# Reading a nanobody interface with YxiS, variant by variant

The surface that this nanobody covered on YxiS, a protein from Bacillales, combined helices bearing hydrophobic and polar side chains with a loop region rich in polar and acidic ones. All structures and outcomes described here were computed, with variants judged by an interface score and none measured in the laboratory.

Target sequence: MNERDEQVIKYYQEQEKEMILLFAQWCINHNLDPKAVYQEAYPMQPINTLLEEVLKDTIDANESDTINHELLLQVLQAFGNDDLAFVVAQYGKKTKK

Starting nanobody: QVQLQESGGGLVQPGGSLRLSCAASGFFFMMYSMYWVRQAPEKGLEWVSTISLSGDETYYKDSVKGRFTVSRDNAKNTLYLQMNSLKPEDAAQYYCAKGKPLANPRTGSRSSIDYRGQGTQVTVSS

This is the structural model for those sequences.
């Protein structure tokens, strides 16, 4: 494995972690359980350990910036998480926050 | 590695305009509120403007309100500051800055800043 391949892999791993954190925080801001929403999208998958890890970095909804629903959907789709984006789309249509 | 590259500074006359740009890389730009701060000689770092993750909410120091406009393009990982009606007191080194993730920008200050670039100089001659 060459240096360029290692850098690309590390970059995507870091971006995936931040994408999951953004998703989790959006759930918290809307009084949704991130694990439950994730499980709804991926019912046949085991517990996502990355999701459990990022939950340590979430903050209270009152202290969070507004996370735009459309931007979250774009990010999820860009990372190939179409099933999760579909589930998120069902929950978020009615709120602005 | 987090990188912020400011550009667009220069010399203008009072009343002139400049548009600053900040190219971001090495982090998930749309996850962070972004800041413009400035430093004039013999002064500390001064907050100028804040923009929320999506760009829907913007905040300004009172002395620049109505003259400066902050914006962002999350698809291009770029932050902008349009500066109109420039005054001699606006002359400073301008920095774009990355805040901590997720934090509400209304409480933003220098203590919320996680990283900043090298800056771009704005000089207003009079």
């Amino acid at each position: 494995m060459n240096e360029r391949d290692e850098q690309v892999i590390k970059y995507y791993q870091e971006q995936e972690k931040e994408m999951i954190l953004l998703f989790a925080q959006w759930c918290i801001n809307h009084n949704l359980d991130p694990k439950a929403v994730y499980q709804e999208a991926y019912p046949m998958q085991p517990i996502n350990t990355l999701l459990e890890e990022v939950l340590k970095d979430t903050i209270d909804a009152n202290e969070s910036d507004t996370i735009n629903h459309e931007l979250l959907l774009q990010v999820l789709q860009a990372f190939g998480n179409d099933d999760l984006a579909f589930v998120v789309a069902q929950y978020g249509k009615k709120t602005k926050k | 590695q987090v990188q912020l590259q400011e550009s667009g500074g220069g010399l203008v006359q009072p009343g002139g305009s400049l548009r600053l740009s900040c190219a971001a890389s090495g982090f998930f730009f749309m996850m962070y509120s972004m800041y413009w701060v400035r430093q004039a000689p013999e002064k500390g770092l001064e907050w100028v403007s804040t923009i929320s993750l999506s760009g829907d909410e913007t905040y300004y120091k009172d002395s620049v309100k109505g003259r400066f406009t902050v914006s962002r393009d999350n698809a291009k990982n770029t932050l902008y500051l349009q500066m109109n009606s420039l005054k001699p007191e606006d002359a400073a080194q301008y920095y774009c800055a990355k805040g901590k993730p997720l934090a509400n920008p209304r409480t933003g200050s220098r203590s919320s800043i996680d990283y900043r670039g090298q800056g771009t100089q704005v000089t207003v001659s009079s």

Residues are numbered sequentially along each chain, without an antibody numbering scheme. In the starting model, all three of the nanobody's binding loops (CDRs) met the target. CDR1 lay across the target's helical residues E18, L71, V75 and F79, CDR2 faced its loop residues D65 and N68, and CDR3 reached L21, Q25, E63 and D65. Each variant was built on and compared with the template, meaning the best design up to that point. All mutations were in the nanobody.

## 1. S54W and L102Q

S54 in CDR2 rested against target N68, while L102 in CDR3 touched target L21 and Q25 and shared a backbone hydrogen bond with D65. Predicted binding was weaker with both mutated, so the template stayed. The variant could not be placed reliably on the target. Tryptophan's bulk or glutamine's polarity may have been responsible.

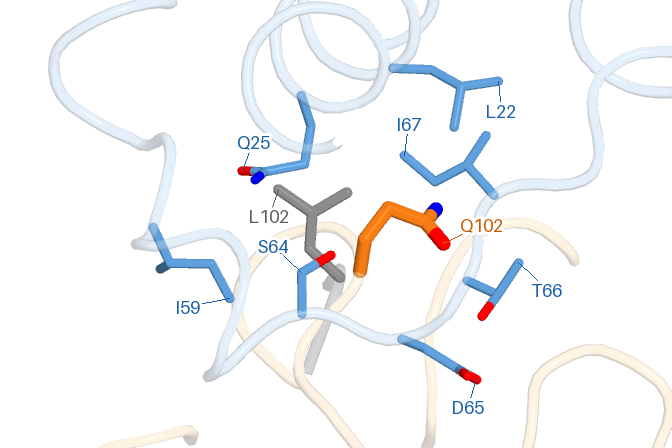
L102Q near target L22, Q25 and D65, with the old side chain gray, the new one orange and target residues blue. The close-ups each come from a single predicted structure, whose polar contacts are dashed; a bond that most other predictions lack is treated as absent in the text.

## 2. L53N

L53 in CDR2 lay against target D65 and hydrogen-bonded to it through its backbone. The asparagine variant ranked about the same and was not kept. N53 touched target L71 instead, and small contact changes across CDR1 and CDR3 may have balanced out. Leucine apparently offered nothing special here.

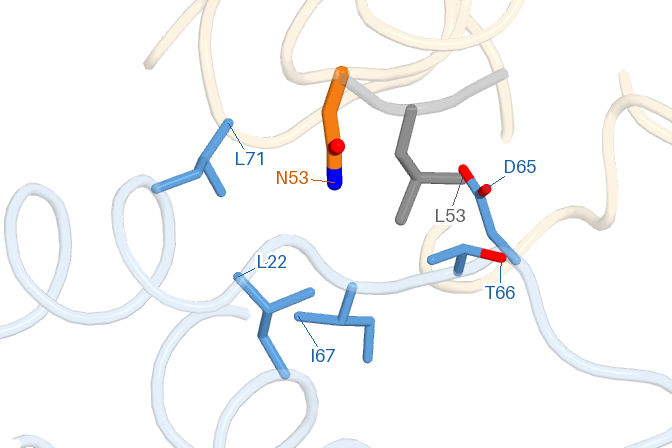
L53N with target L22, D65 and L71.

## 3. E57Y and A103Y

E57 in CDR2 held its negative charge near that of target D65, and A103 in CDR3 only grazed target E63 and D65. Two tyrosines left predicted binding essentially unchanged. Y57 found no lasting contact and Y103 remained peripheral, suggesting that the repulsion had been a minor burden.

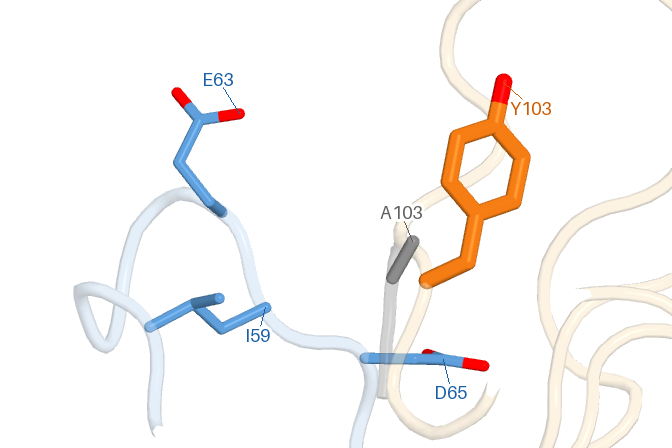
A103Y beside target I59, E63 and D65.

## 4. N104V

The backbone of N104 in CDR3 was hydrogen-bonded to that of target E63. By the score, valine was equivalent. V104 leaned on target D65 and binder P101 reached target E18, while binder L102 lost its backbone bond to D65. The loop seemed to trade contacts of similar worth.

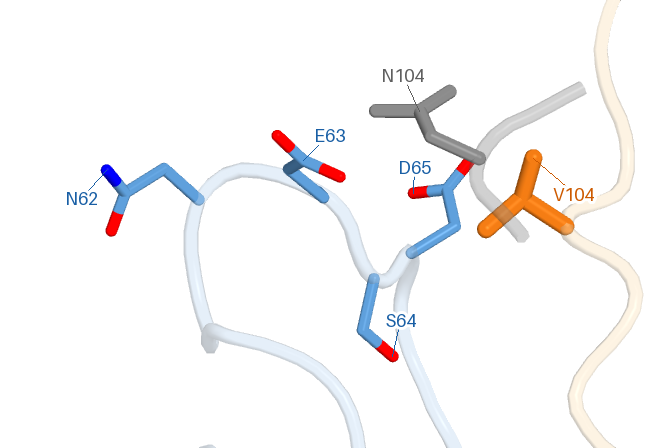
N104V alongside target residues N62 to D65.

## 5. S52Y and S54F

Two CDR2 serines became aromatic: S52, which skimmed target D65, and S54, which contacted target N68. The pair was predicted to impair binding, and no dependable pose emerged. As in variant 1, a large ring at position 54 may have crowded the target loop, although neither variant tested it alone.

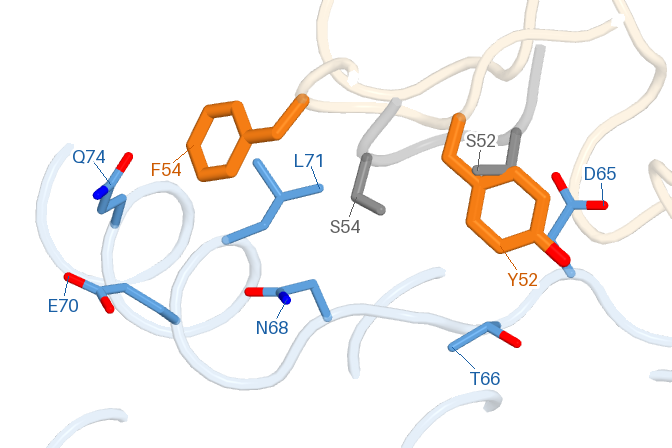
S52Y and S54F near target D65, N68 and L71.

## 6. F28W and L102V

F28 in CDR1 covered target V75 and F79, and the side chain of binder L102 met target L21 and Q25. This variant ranked level with the template, which remained the starting design. W28 and V102 kept those partners and added target A78 and I59, respectively, while several other contacts shifted. Both sites probably tolerated a change in size because they stayed hydrophobic.

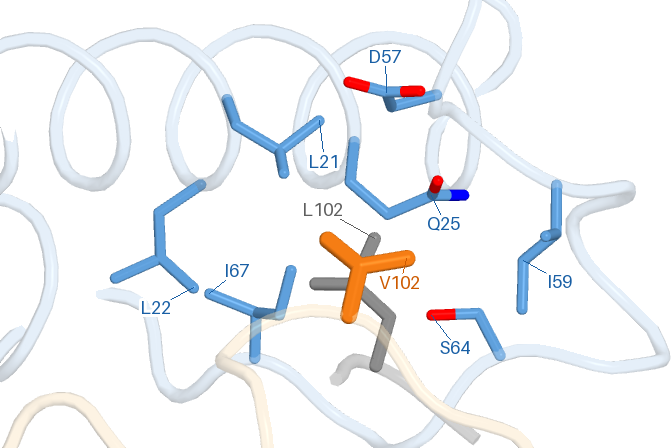
L102V among target L21, Q25 and I59.

## 7. L53R

Arginine replaced the CDR2 leucine that sat against target D65. Predicted binding was far stronger, and this variant became the template.

R53 formed a salt bridge with target D65, hydrogen-bonded to the backbone of T66, and lay along L22 and L71. Arginine carries a positive tip on a long, partly nonpolar stem, which likely suited a site where an acid adjoined two leucines. Binder E57 also no longer sat close to D65, and CDR1 gained contacts with target Q15 and Q74. Together these changes apparently outweighed the loss of CDR3's backbone bonds to target E63 and D65.

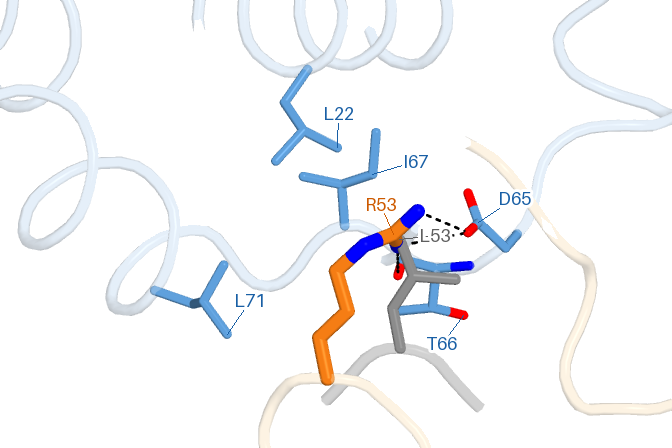
L53R with target L22, D65, T66 and L71.

## 8. F28M

In the new template, F28 touched target V75, A78 and F79, and its backbone bonded to Q15. Methionine made no appreciable difference to the ranking and was not adopted. M28 preserved all of these except the A78 contact, so a flexible hydrophobic chain seemed able to stand in for the ring.

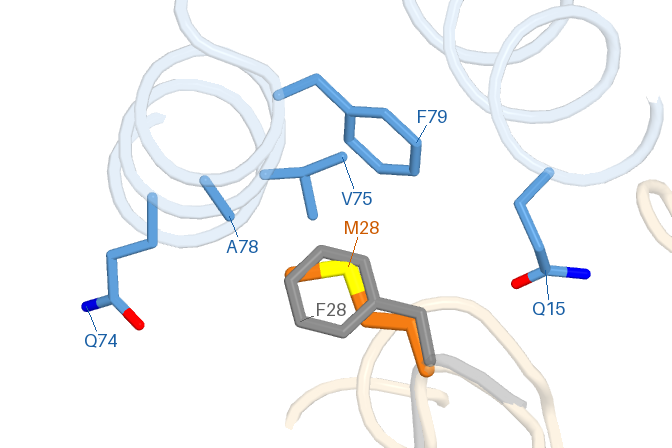
F28M facing target Q15, V75, A78 and F79.

## 9. M31K and R53Y

M31 in CDR1 nestled among target E18, M19, L22 and V75, while binder R53 held the salt bridge to target D65. The double mutant ranked far worse, and its placement was too uncertain for contacts to be read. Lysine would bring a charge into a largely hydrophobic site, and tyrosine cannot form a salt bridge, so either could have been costly.

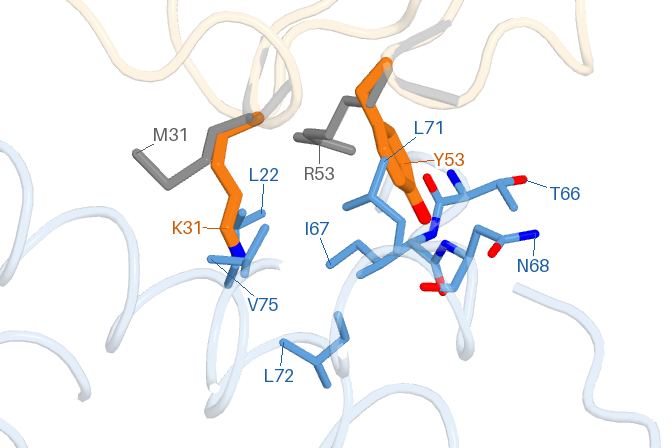
M31K and R53Y laid onto the earlier design's pose, near target L22, L71 and V75.

## 10. Y32I and P105L

Y32 in CDR1 hydrogen-bonded to target Q15 and E18, and P105 in CDR3 abutted target D65. Predicted binding held steady, and the template was retained. I32 hardly reached E18, but L105 maintained the D65 contact. Binder M31 gained contacts with target Q15 and F79, perhaps offsetting the lost hydrogen bonds.

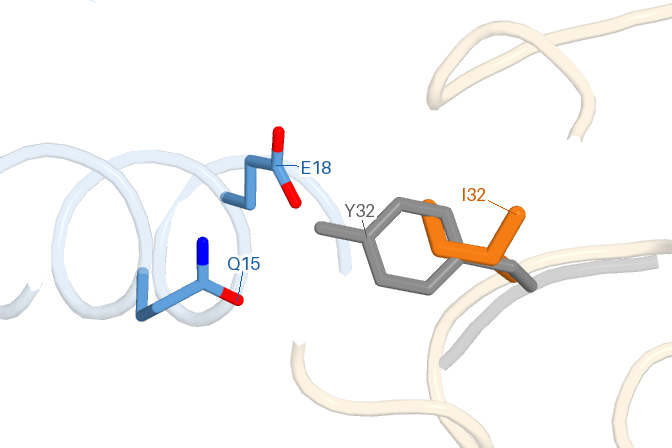
Y32I opposite target Q15 and E18.

## 11. Y32N and P101K

Both Y32 in CDR1 and P101 in CDR3 pressed against target E18. Mutating them together gave a variant inferior by the score. K101 touched target L21 and formed a salt bridge with D57, whereas N32 made only marginal contact with E18. The new ion pair may not have repaid the loss of packing around E18 or of proline's rigidity.

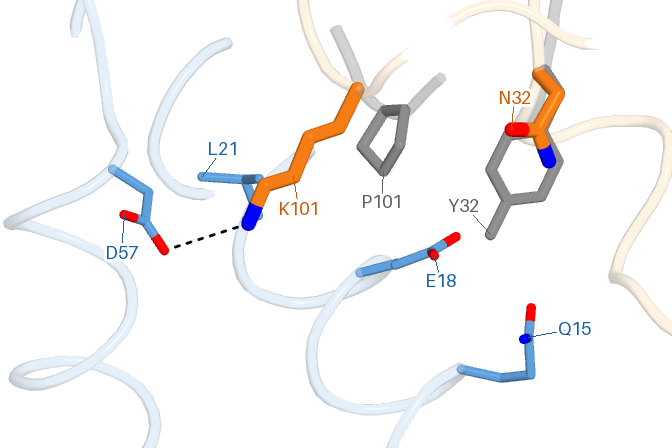
Y32N and P101K with target Q15, E18, L21 and D57.

## 12. M31F and A103H

Binder M31 occupied the site lined by target E18, M19, L22 and V75, while A103 just brushed target D65. Predicted binding was far weaker after these mutations. F31 no longer reached L22, and H103 stayed at the fringe. Since position 103 had accepted tyrosine in variant 3, a poor fit of the rigid ring at 31 was the likelier cause, though it was not isolated.

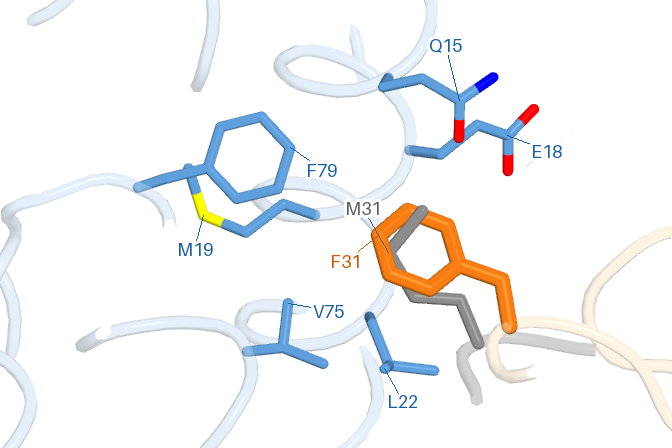
M31F amid target E18, M19, L22 and V75.

## 13. M30F

M30 in CDR1 stretched over L71, Q74 and V75 on a target helix. Phenylalanine alone was predicted to impair binding greatly. F30 lost the L71 contact, and the disturbance spread: binder F28, R53 and S54 lost contacts with target Q15, L22 and N68, respectively, and binder D114 came near the like-charged target E18. The ring probably could not follow the surface as methionine did, and so shifted neighboring loops.

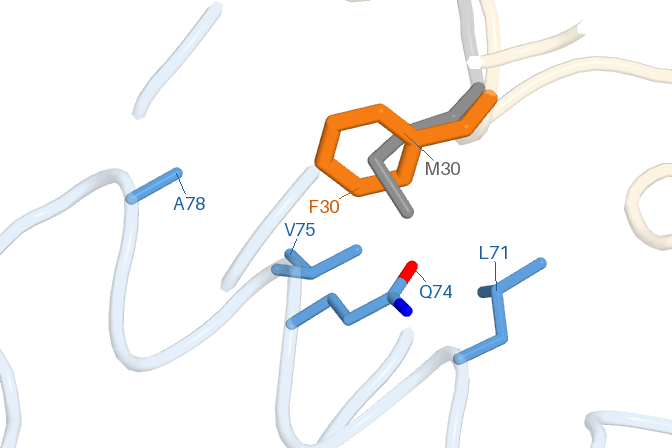
M30F against target L71, Q74 and V75.

## 14. F28I and L102K

Binder F28 spanned target V75, A78 and F79, and binder L102 lay on target L21 and Q25. The variant was far inferior by the score. I28 kept only F79 of that hydrophobic patch, and K102 exchanged its packing for a salt bridge with target D57. Binder R53 also switched from target D65 to E18. New charge pairs apparently could not make up for the lost packing, but the two mutations' shares remained unknown.

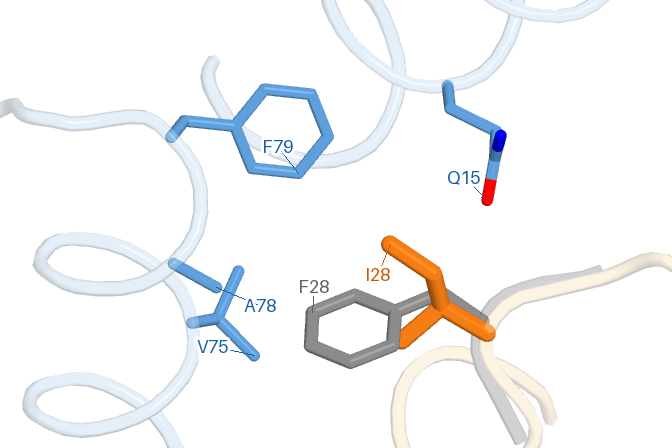
F28I near target Q15, V75, A78 and F79.

## 15. L102T

Here the CDR3 leucine contacting target L21 and Q25 was mutated on its own. Threonine ranked worse. T102 kept both partners, added target I59 and hydrogen-bonded to the backbone of D57, so the contacts did not explain the decline. Because similarly shaped valine had been tolerated in variant 6, the cost may have come from taking a hydroxyl group out of water.

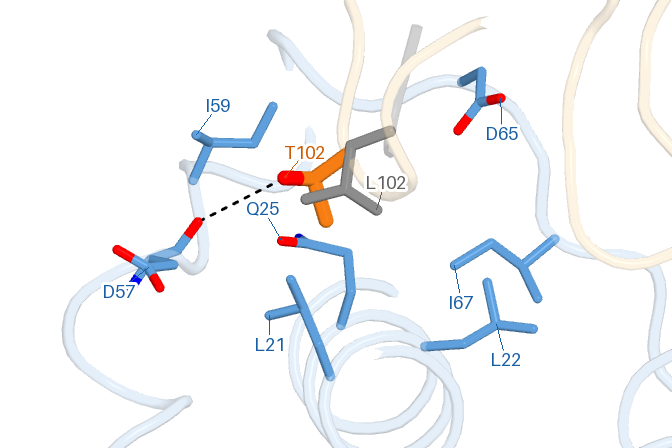
L102T with target L21, Q25, D57 and I59.

## 16. D56E and T107I

D56 in CDR2 scarcely reached target N68 in this template, and T107 in CDR3 had no consistent target partner. Together the mutations were predicted to improve binding, and both were carried forward. E56 hydrogen-bonded to N68, possibly helped by its extra length, and binder N104 bonded to the backbone of target E63. I107 made no stable contact, although an indirect effect on CDR3 could not be excluded.

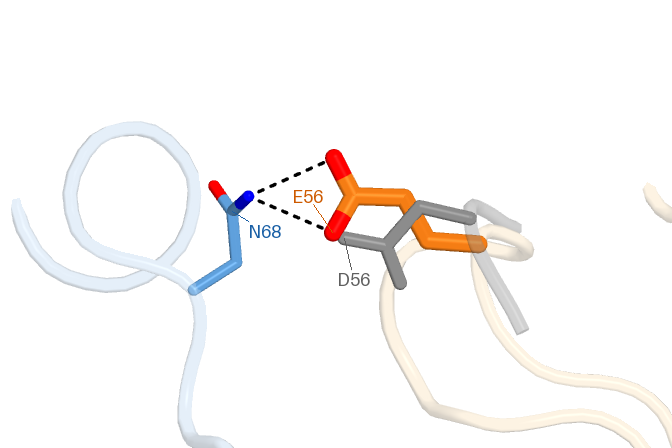
D56E next to target N68.

## 17. F28M and R110L

Binder F28 still sat on target V75, A78 and F79, whereas R110 in CDR3 had no persistent contact with the target. This variant ranked better and became the template. M28 retained V75, F79 and the backbone bond to Q15, while L110 also lacked a regular partner. F28M alone had been neutral on an earlier template, hinting at a role for R110L or the combination, but the contacts offered no explanation.

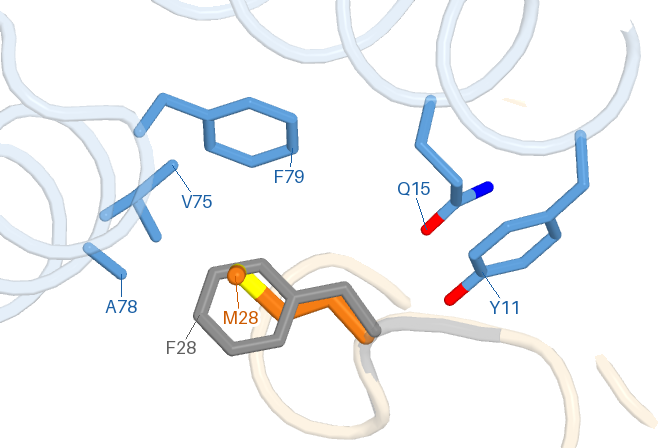
F28M beside target Y11, Q15, V75 and F79.

## 18. N104R and P105N

In CDR3, N104 bonded to the backbone of target E63, and both it and P105 touched target D65. Predicted binding was about the same, so neither mutation was kept. R104 formed a salt bridge with E63, and N105 bonded to the backbones of target N62 and E63. Such polar contacts may merely have replaced equally good ones with water.

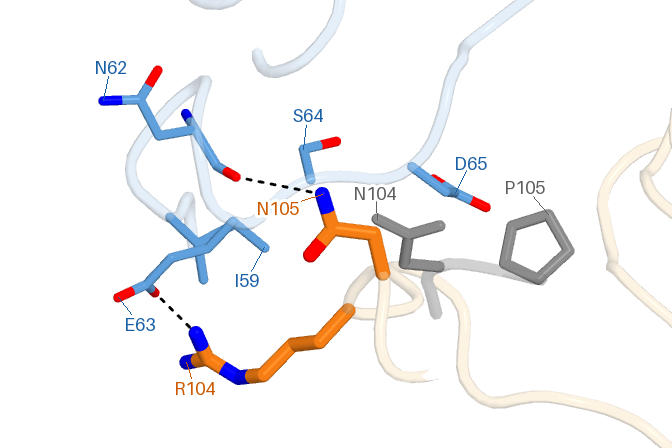
N104R and P105N near target N62, E63 and D65, with the old binder laid onto the new pose.

## 19. R53M and E56D

In CDR2, R53 paired with target D65 and lay along L22 and L71, while E56 now only grazed target N68. Predicted binding was weaker with both replaced, and the template stood. M53 contacted both leucines, I67 and D65, and D56 hydrogen-bonded to N68. The missing salt bridge was a plausible cause, although the return to aspartate at 56 may have contributed.

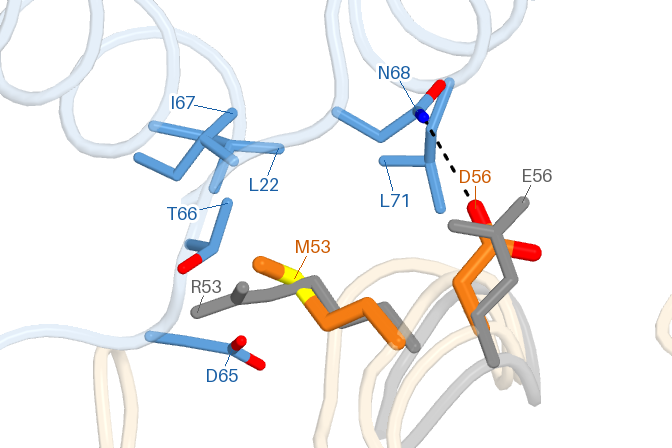
R53M and E56D with target L22, D65, N68 and L71.

## The best design and what YxiS favors

Variant 17 was the best overall, carrying F28M, L53R, D56E, T107I and R110L. It ranked far better than the starting nanobody, and its interface was predicted with confidence.

Final nanobody: QVQLQESGGGLVQPGGSLRLSCAASGFMFMMYSMYWVRQAPEKGLEWVSTISRSGEETYYKDSVKGRFTVSRDNAKNTLYLQMNSLKPEDAAQYYCAKGKPLANPRIGSLSSIDYRGQGTQVTVSS

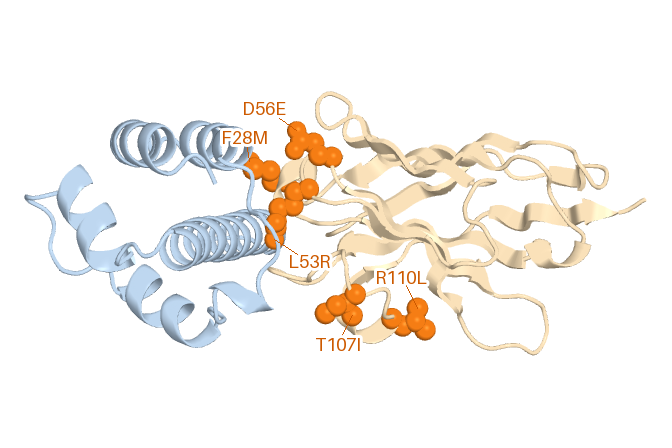
The final complex, with the target pale blue, the binder pale orange and side chains that differ from the start as orange spheres.

The predictions most clearly favored arginine at binder position 53, where it could pair with target D65 while lying against L22 and L71. Over the target's hydrophobic helical surface, they preferred methionine to phenylalanine at position 30 and probably favored methionine at 31. Position 28 accepted phenylalanine, methionine or tryptophan against target V75 and F79. Position 102 did best with a nonpolar side chain, leucine or apparently valine, against target L21 and Q25.

Glutamate at 56, isoleucine at 107 and leucine at 110 were favored only as members of pairs, so their separate value remained uncertain. Positions 57 and 103 to 105 tolerated the substitutions tried without gaining from them.

The predictions argued against phenylalanine at 30 and polar side chains at 102. Less directly, through double mutants, they disfavored large rings at 54, a ring or charge at 31, and loss of the positive charge at 53. Added salt bridges from CDR3 brought no predicted gain, and variants that gave up existing packing to make them ranked worse.